Interviewer: The target is an archaellum operon transcriptional activator EarA family protein from Methanocella conradii, possibly just one domain: MKKKDKNLGREDGNDEELLLSLQSEERRKVYIYLRLIFPAWATISEIAREIKSDYRNVLGALKGDGKRYSKKLALINVDLVEYKKGMLGRYKIYLYRAKRKG

The starting antibody Fv, numbered sequentially along each chain, is: VH: QVQLQQSDAELVKPGASVKISCKASGYDFDDAVIHWVKQKPEQGLEWIGYIGAEMGYTKYNEKFKGKATLTADKSSSTAYMQLNSLTSEDSAVYFCKMEQKFYWGQGTTLTVSS VL: DIVMTQSQKFMSTSLGNRVSVTCKASQNVKNNVAWFQQKPGQSPKTLIYSASNRASGVPDRFTGSGSGTDFTLTINNVQSEDLAEYFCQQYYSSRDTFGGGTKLEIK

Here is the predicted structure of the unmutated complex.
């Protein structure tokens, strides 16, 4: 645990959001997979295939959809996952990675 | 503000193909999931499938596999649905719908007539 | 597929009354249900999402309730502009499905 009592007031909200984010089974499955493959980057389609989920669910877990998956608690928005545009062949696509080592 | 603008009504002959467009604005198209829905007169709504716009990932209702082909063009922020081998049973209003915002396109009426 | 059943195809009411439109899912869909209003010649308009959340701009006389398999759209103080067809939809599974619709008529 890196949080200390002296700094708790400023960081408690971020810790609460992280915990709430991971209450979603889908967000947990996505995050665990990305931690497992770190430092590799993955596409939504790869993540969906590997965790045996649907494309729309993985997209919702990563970025939110405003209905089943909160944008506020999305893995990117709680800073558990980072993303970048990369190349897959000739296509520019979003690639995703856990922000720290597995 | 998200808007979904569909192409104009089509009158086509049996056996032909048609391609209906759905242009999205006000949203990052790479994050969009676009659904297509069929509505015949005096009938309910029937889900055709969806496309994840970034890479063109598709999922179809089994009933529409072979009938409908979903594509997307990132450069124009436009999703497409092609319907093949048209019959009178394909005469309907077709809607696109964005998953993330619950916005519906205005609909495209397809009339298949000899 | 998850079947969404709206058992009443037609409902008739008077201005100012309360009416309830029901929808039953063939399996548990949690709260992943939306309600749409469709007037003749128009596209559907989202009224309710997540079973009970009103979409932006929807009057508060529209309320949604239920979870699991049984869902209800309640229209309080029915107005003349509420003459429409109402559909439920589940988005719990990877494949969206819709109820058959309920046409609301005003006497």

Designer: Every structure and outcome here is a computational prediction, with no assay behind it.

Interviewer: The first trial is heavy-chain K101Y, in CDR-H3, where the lysine has no steady target contact. How do you rate it?

Designer: Most likely beneficial, so it enters the parent sequence, our best design so far. The tyrosine only grazes target Asp65 and Lys71, while heavy-chain Glu99 gains a salt bridge to target Lys67. Removing a positive charge near these lysines may help.

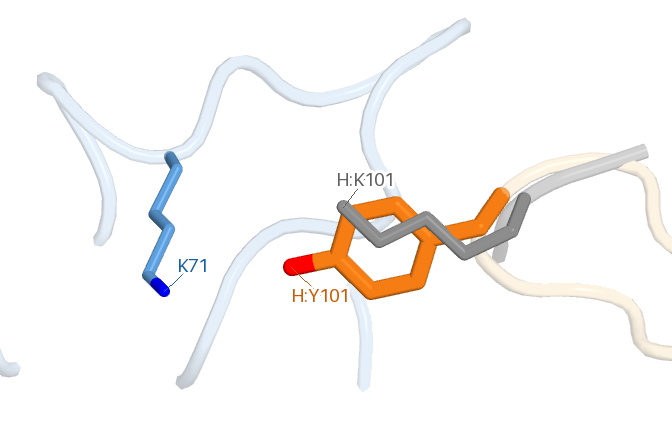
Heavy-chain K101Y beside target Lys71, with the old side chain gray, the new one orange and target residues blue. In every panel, a dashed line is a polar contact in that particular model; only those that persist from model to model count as bonds in the text.

Interviewer: Heavy-chain Asp28, in CDR-H1, hydrogen-bonds to target Tyr94. What happens with D28T?

Designer: Predicted binding deteriorates. Threonine makes no lasting contact, perhaps because it cannot replace the carboxylate as an acceptor. Asp28 stays.

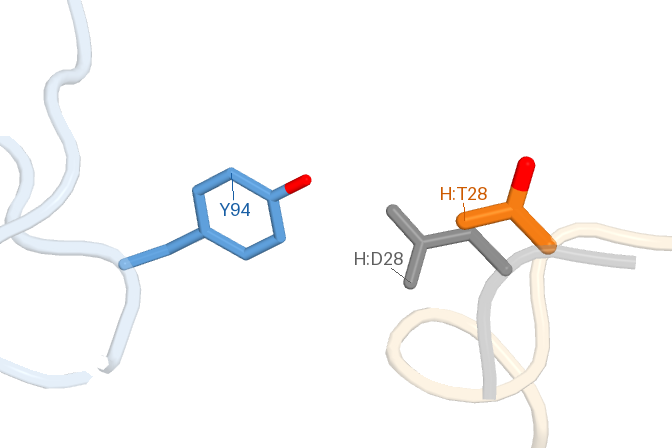
Heavy-chain D28T with target Tyr94.

Interviewer: In CDR-H2, heavy-chain Gly52 brushes target Tyr55, and Met55 rests against target Tyr91 and Ile93. Is my colleague right that G52A/M55E binds more poorly?

Designer: No, it is predicted to bind more strongly, and both changes are kept. Ala52 packs against target Tyr55, while Glu55 hydrogen-bonds to target Ser45, Tyr55 and the backbone of Ile44 and Ser45. Snugger packing and a polar anchor both look useful, but I cannot divide the credit.

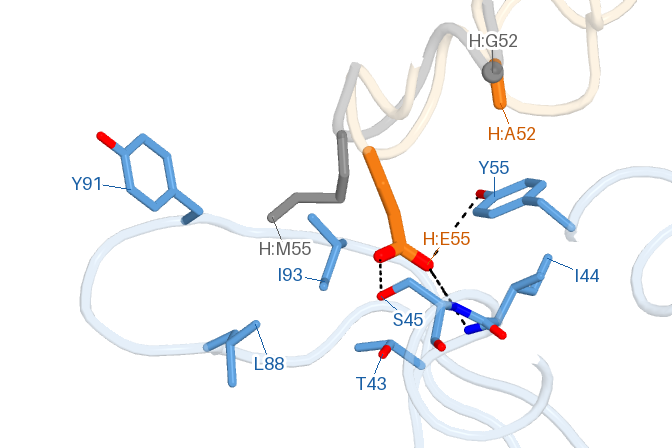
Heavy-chain G52A/M55E with target Ile44, Ser45, Tyr55, Tyr91 and Ile93.

Interviewer: In CDR-H3, heavy-chain Glu99 packs and forms salt bridges with target Arg56 and Lys67, close to the like-charged Asp65, which heavy-chain Gln100 touches. Rate E99D/Q100F.

Designer: Most likely harmful, so the pair is dropped. Asp99 keeps the bridges and Phe100 lies against target Asp65, but heavy-chain Asp28 loses its bond to target Tyr94. An oily ring may suit a carboxylate poorly, though this trial cannot separate the changes.

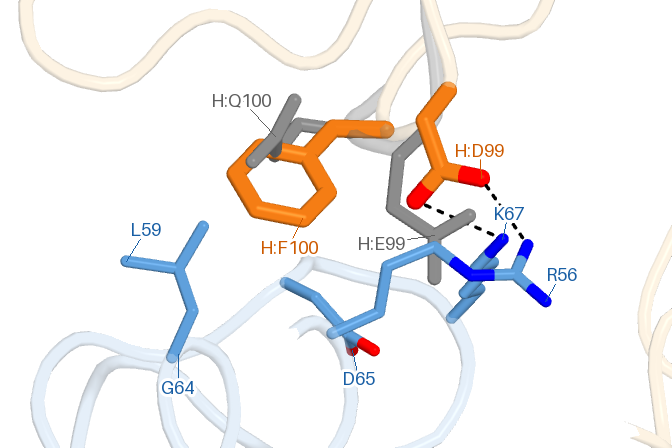
Heavy-chain E99D/Q100F with target Arg56, Asp65 and Lys67.

Interviewer: Heavy-chain Asp31, in CDR-H1, sits against target Lys63 in a salt bridge. What does D31Q do?

Designer: Binding probably weakens, so Asp31 remains. Glutamine still touches the lysine without pairing its charge, and heavy-chain Asp28 and Asp30 lose hold of target Tyr94. The bridge may steady the whole loop.

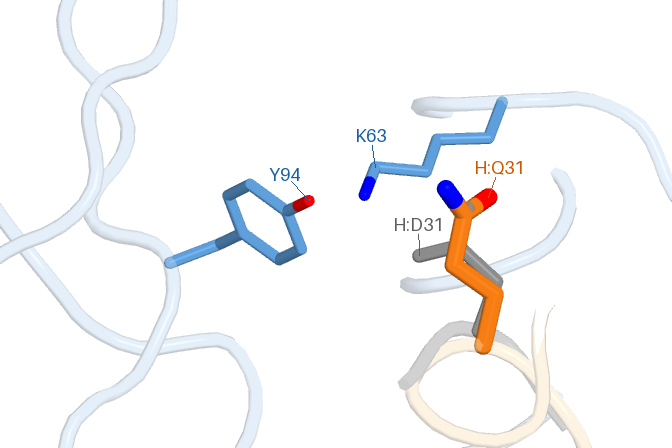
Heavy-chain D31Q with target Lys63 and Tyr94.

Interviewer: Light-chain Asn32, in CDR-L1, leans on target Arg68. My colleague expects N32D to bind less well. Do you?

Designer: No, predicted binding is comparable, and the parent sequence stands. Aspartate adds a salt bridge to that arginine, and heavy-chain Tyr101 settles onto target Asp65 and Gly66. The cost of stripping water from the charges may cancel the gain.

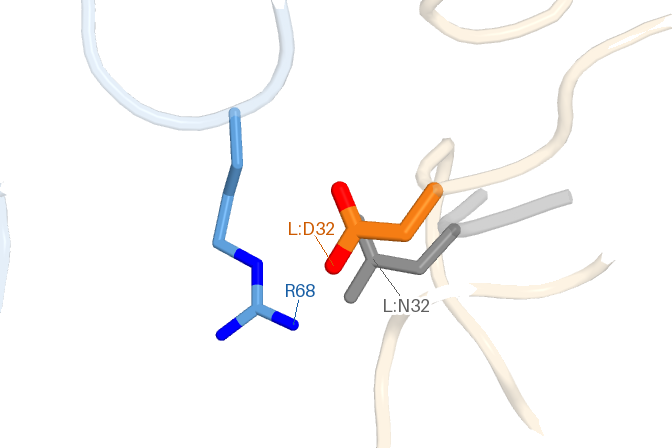
Light-chain N32D with target Arg68.

Interviewer: Back to heavy-chain Glu99, which bridges target Arg56 and Lys67. How do you rate E99D alone?

Designer: Beneficial, most likely, and it is carried forward. The bridges survive, heavy-chain His35 gains a hydrogen bond to target Arg56, and heavy-chain Tyr101 packs on target Asp65 with a backbone-to-backbone bond. The shorter acid may let the loop sit closer. This points to Q100F as the liability in the earlier pair.

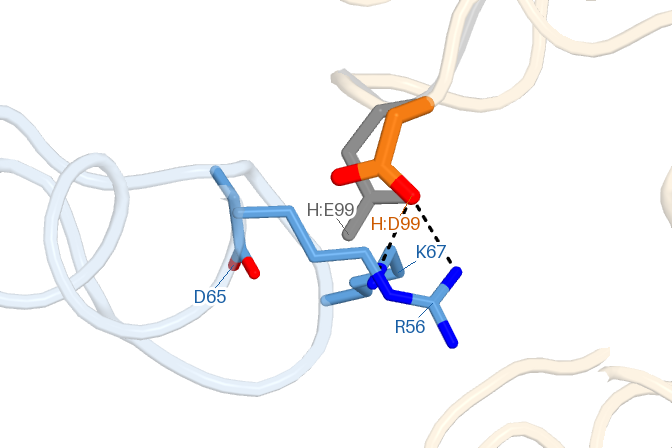
Heavy-chain E99D with target Arg56, Asp65 and Lys67.

Interviewer: Heavy-chain Phe102, in CDR-H3, lies against target Lys67. What happens with F102D?

Designer: Binding probably stays level, so Phe102 is retained. Aspartate forms a salt bridge with the lysine, but heavy-chain Lys97 now sits near that same positive charge. Charge pairing and ring packing seem a roughly even trade.

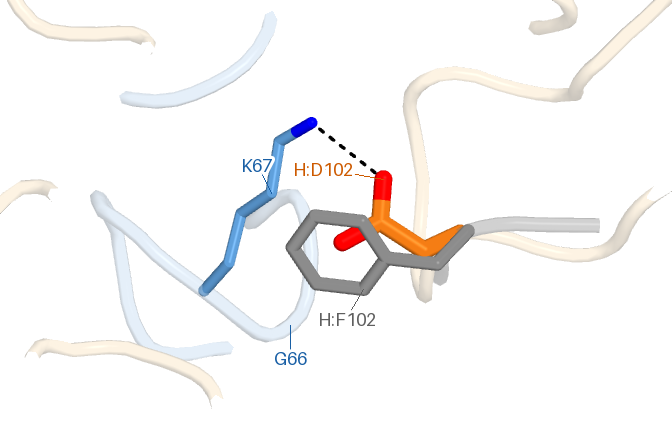
Heavy-chain F102D with target Gly66 and Lys67.

Interviewer: Heavy-chain Glu54, in CDR-H2, pairs with target Lys85, packs on Ile93 and Tyr94, and bonds to the Tyr94 backbone. Is E54Y weaker, as my colleague thinks?

Designer: Yes, the prediction agrees, and Glu54 stays. Tyrosine lies along target Lys92, Ile93 and Tyr94 and finds backbone hydrogen bonds, but target Lys85 loses its bridges to both this position and heavy-chain Asp30. The extra packing apparently cannot compensate.

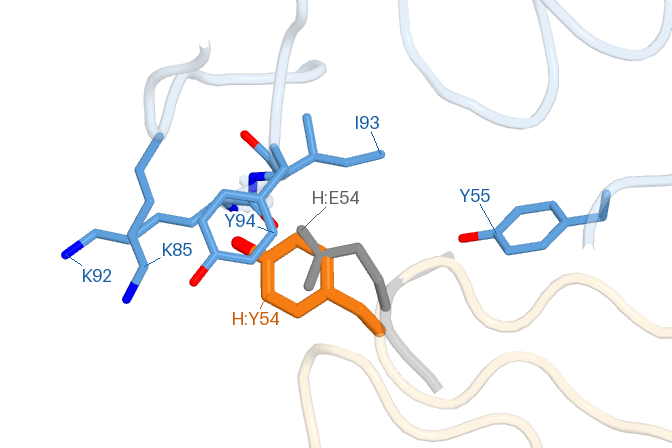
Heavy-chain E54Y with target Lys85, Lys92, Ile93 and Tyr94.

Interviewer: Heavy-chain Tyr57, in CDR-H2, packs against target Tyr55. Light-chain Tyr91, in CDR-L3, touches target Lys67 and Arg68, bonding to the latter through its backbone. Rate heavy-chain Y57Q with light-chain Y91L.

Designer: Probably harmful, and neither is kept. Gln57 still meets target Tyr55, but Leu91 gives up target Arg68, and heavy-chain Glu55 loses its bond to target Tyr55. Either missing ring could be responsible.

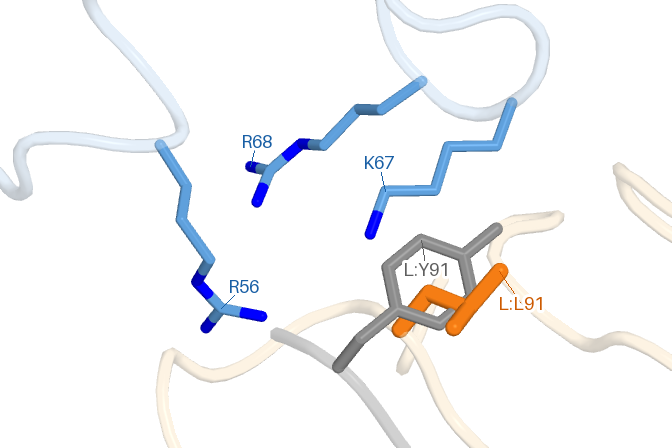
Light-chain Y91L with target Arg56, Lys67 and Arg68.

Interviewer: Heavy-chain Ala52 nestles against target Tyr55. What does A52S do?

Designer: Predicted binding holds steady, so alanine stays. Serine keeps the packing and adds a hydrogen bond to the tyrosine, perhaps only replacing one with water. Either small residue seems to fit.

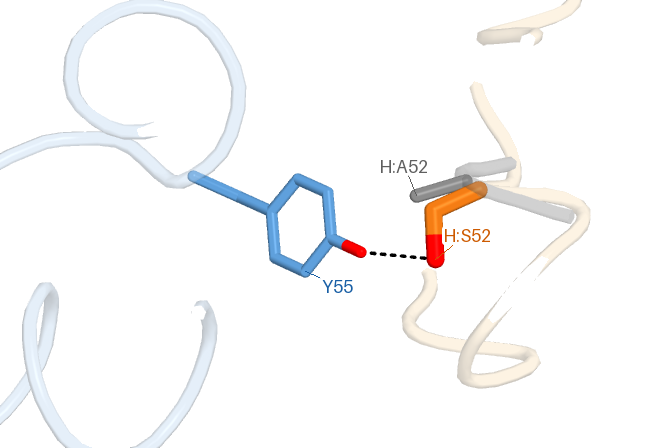
Heavy-chain A52S with target Tyr55.

Interviewer: Light-chain Asp96, in CDR-L3, forms a salt bridge with target Arg56. My colleague suspects D96Y binds more poorly. Your opinion?

Designer: Your colleague is right: it is predicted to be far worse, and is discarded. The antibody adopts a different pose, with the tyrosine bonding to the backbone of target Leu36. Swapping the arginine's acidic partner for a bulky ring probably undoes the original fit.

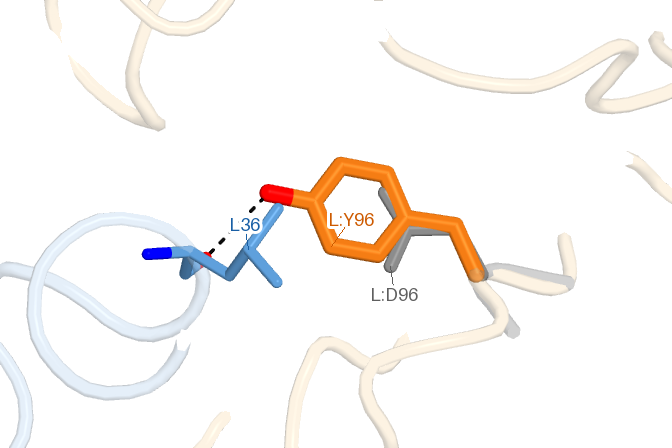
Light-chain D96Y with target Leu36, the old and new binders superimposed.

Interviewer: Heavy-chain Tyr50, in CDR-H2, hydrogen-bonds to target Asp54 and packs against it and Arg56. Heavy-chain Phe102 touches target Lys67. Rate Y50R/F102Y.

Designer: Most likely very harmful, so both are rejected. No reliable pose emerges, leaving no contacts to interpret. I suspect repulsion between the new arginine and target Arg56, but neither change is isolated.

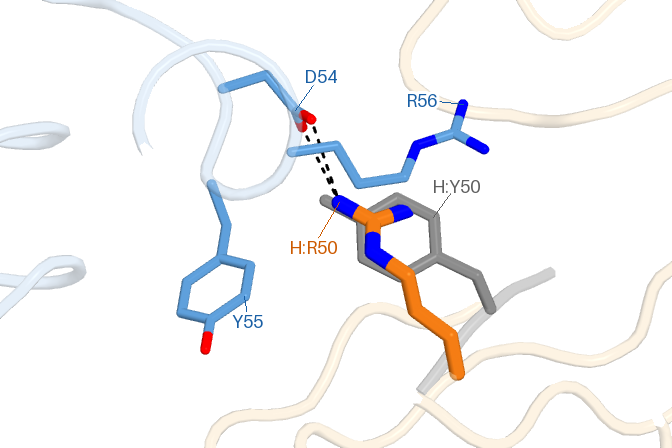
Heavy-chain Y50R with target Asp54, Tyr55 and Arg56.

Interviewer: In the current parent sequence, light-chain Asn32 only skims target Arg68. What happens with N32D now?

Designer: Binding probably stays level again, and Asn32 remains. Aspartate packs and pairs with the arginine, so this bridge seems to add little in either background.

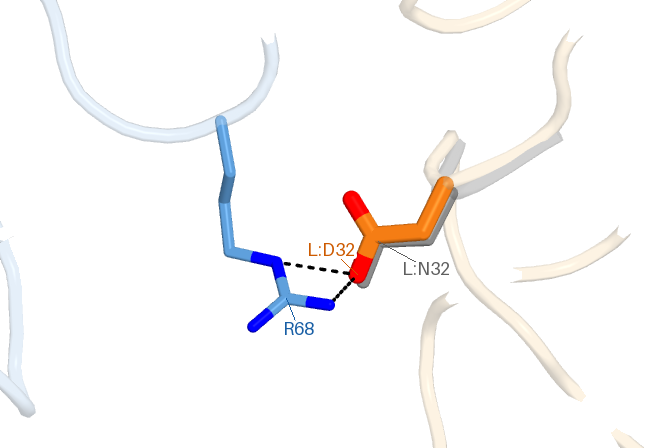
Light-chain N32D with target Arg68 in the later background.

Interviewer: Heavy-chain Asp30, in CDR-H1, bridges to target Lys85 and touches Tyr94, while heavy-chain Tyr50 holds target Asp54 and Arg56. Is my colleague right that D30N/Y50L is weaker?

Designer: Yes, by prediction, so both are left out. Asn30 trades the salt bridge for a hydrogen bond. Leu50 keeps target Arg56 but releases Asp54, which also loses its bridge to heavy-chain Lys59. Either loss could explain the decline.

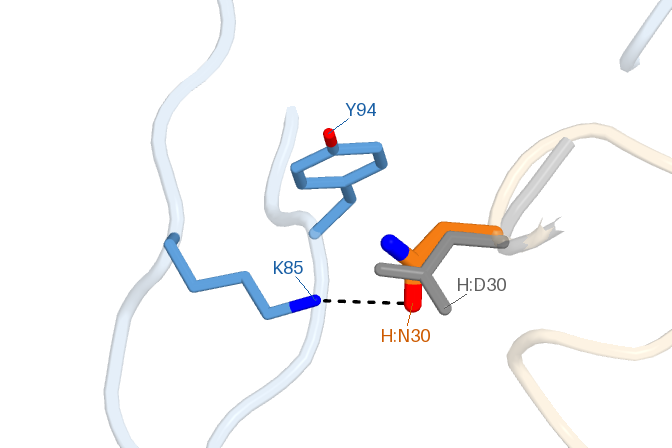
Heavy-chain D30N with target Lys85 and Tyr94.

Interviewer: Light-chain Ser50, in CDR-L2, hydrogen-bonds to the backbone of target Lys67. Rate S50V.

Designer: Neutral, most likely, and serine stays. Valine packs against the lysine instead, apparently making up for the lost bond.

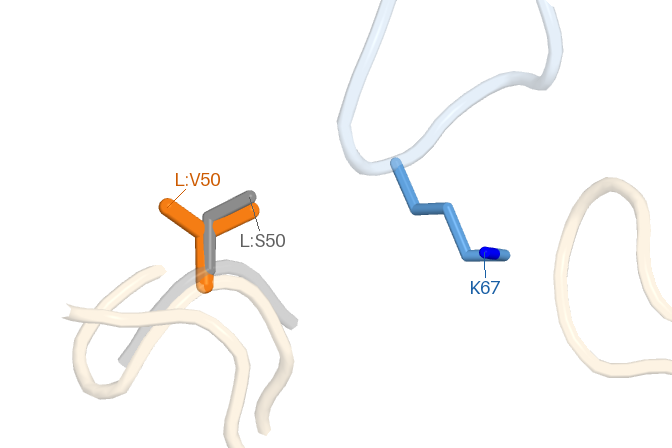
Light-chain S50V with target Lys67.

Interviewer: Heavy-chain Tyr57 rests on target Tyr55. What happens with Y57F?

Designer: Predicted binding is about the same, so the parent sequence is unchanged. Phenylalanine preserves the packing, suggesting the hydroxyl is dispensable.

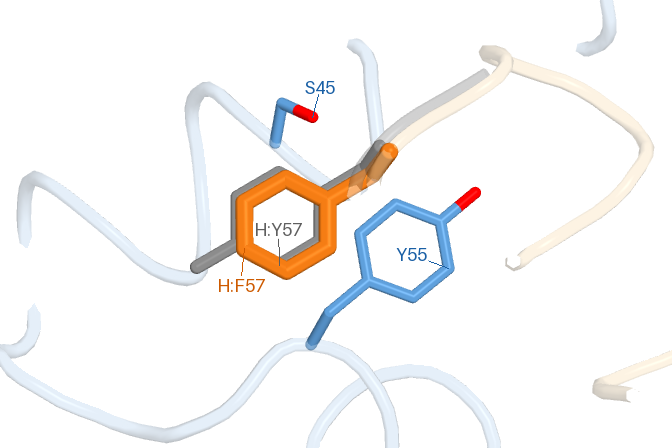
Heavy-chain Y57F with target Ser45 and Tyr55.

Interviewer: Heavy-chain Asp99 pairs with target Arg56 and Lys67, near Asp65. Does D99I bind more poorly, as my colleague believes?

Designer: Yes, far more poorly in the prediction, and it is dropped. The model finds no dependable pose. Glutamate and aspartate both bridge those basic residues, whereas isoleucine cannot, so the negative charge is probably crucial.

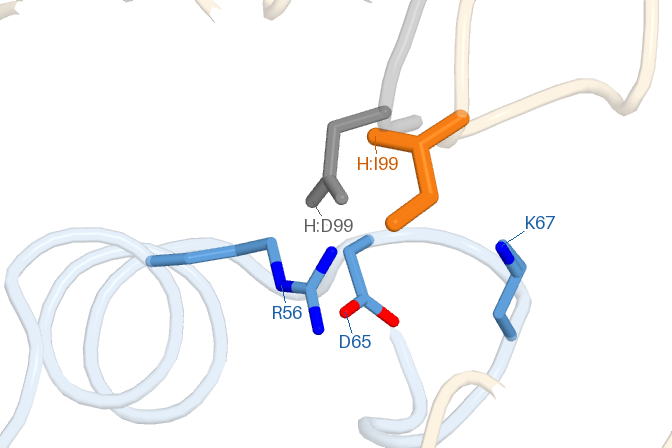
Heavy-chain D99I with target Arg56, Asp65 and Lys67.

Interviewer: Which design is best overall?

Designer: The one carrying heavy-chain G52A/M55E/E99D/K101Y, with a confidently modelled interface and far better predicted binding than the start: VH: QVQLQQSDAELVKPGASVKISCKASGYDFDDAVIHWVKQKPEQGLEWIGYIAAEEGYTKYNEKFKGKATLTADKSSSTAYMQLNSLTSEDSAVYFCKMDQYFYWGQGTTLTVSS VL: DIVMTQSQKFMSTSLGNRVSVTCKASQNVKNNVAWFQQKPGQSPKTLIYSASNRASGVPDRFTGSGSGTDFTLTINNVQSEDLAEYFCQQYYSSRDTFGGGTKLEIK

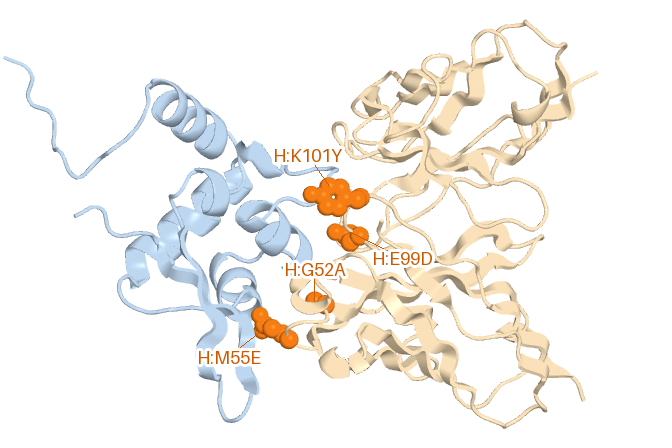
The final complex, target pale blue and binder pale orange, with side chains that differ from the start as orange spheres.

Interviewer: What does this target want from a binder?

Designer: The predictions favor acids facing its basic residues. Foremost are heavy-chain Asp99, between target Arg56 and Lys67, and light-chain Asp96, also on Arg56. Heavy-chain Asp31 serves target Lys63, while heavy-chain Asp28, Asp30 and Glu54 cover target Tyr94 and Lys85.

Around target Tyr55, they favor a small residue at heavy-chain 52 alongside Glu55, which reaches target Ser45. They also prefer tyrosine to lysine at heavy-chain 101. Rings look worth keeping at heavy-chain 50 and 57 and light-chain 91, though they are only removed in paired changes.

Heavy-chain 102 and light-chain 32 and 50 tolerate the alternatives tried, without predicted gain, so a new contact alone is no guarantee. The predictions argue against replacing the anchoring acids with neutral or bulky residues, and more tentatively against phenylalanine at heavy-chain 100 or a positive charge beside target Arg56.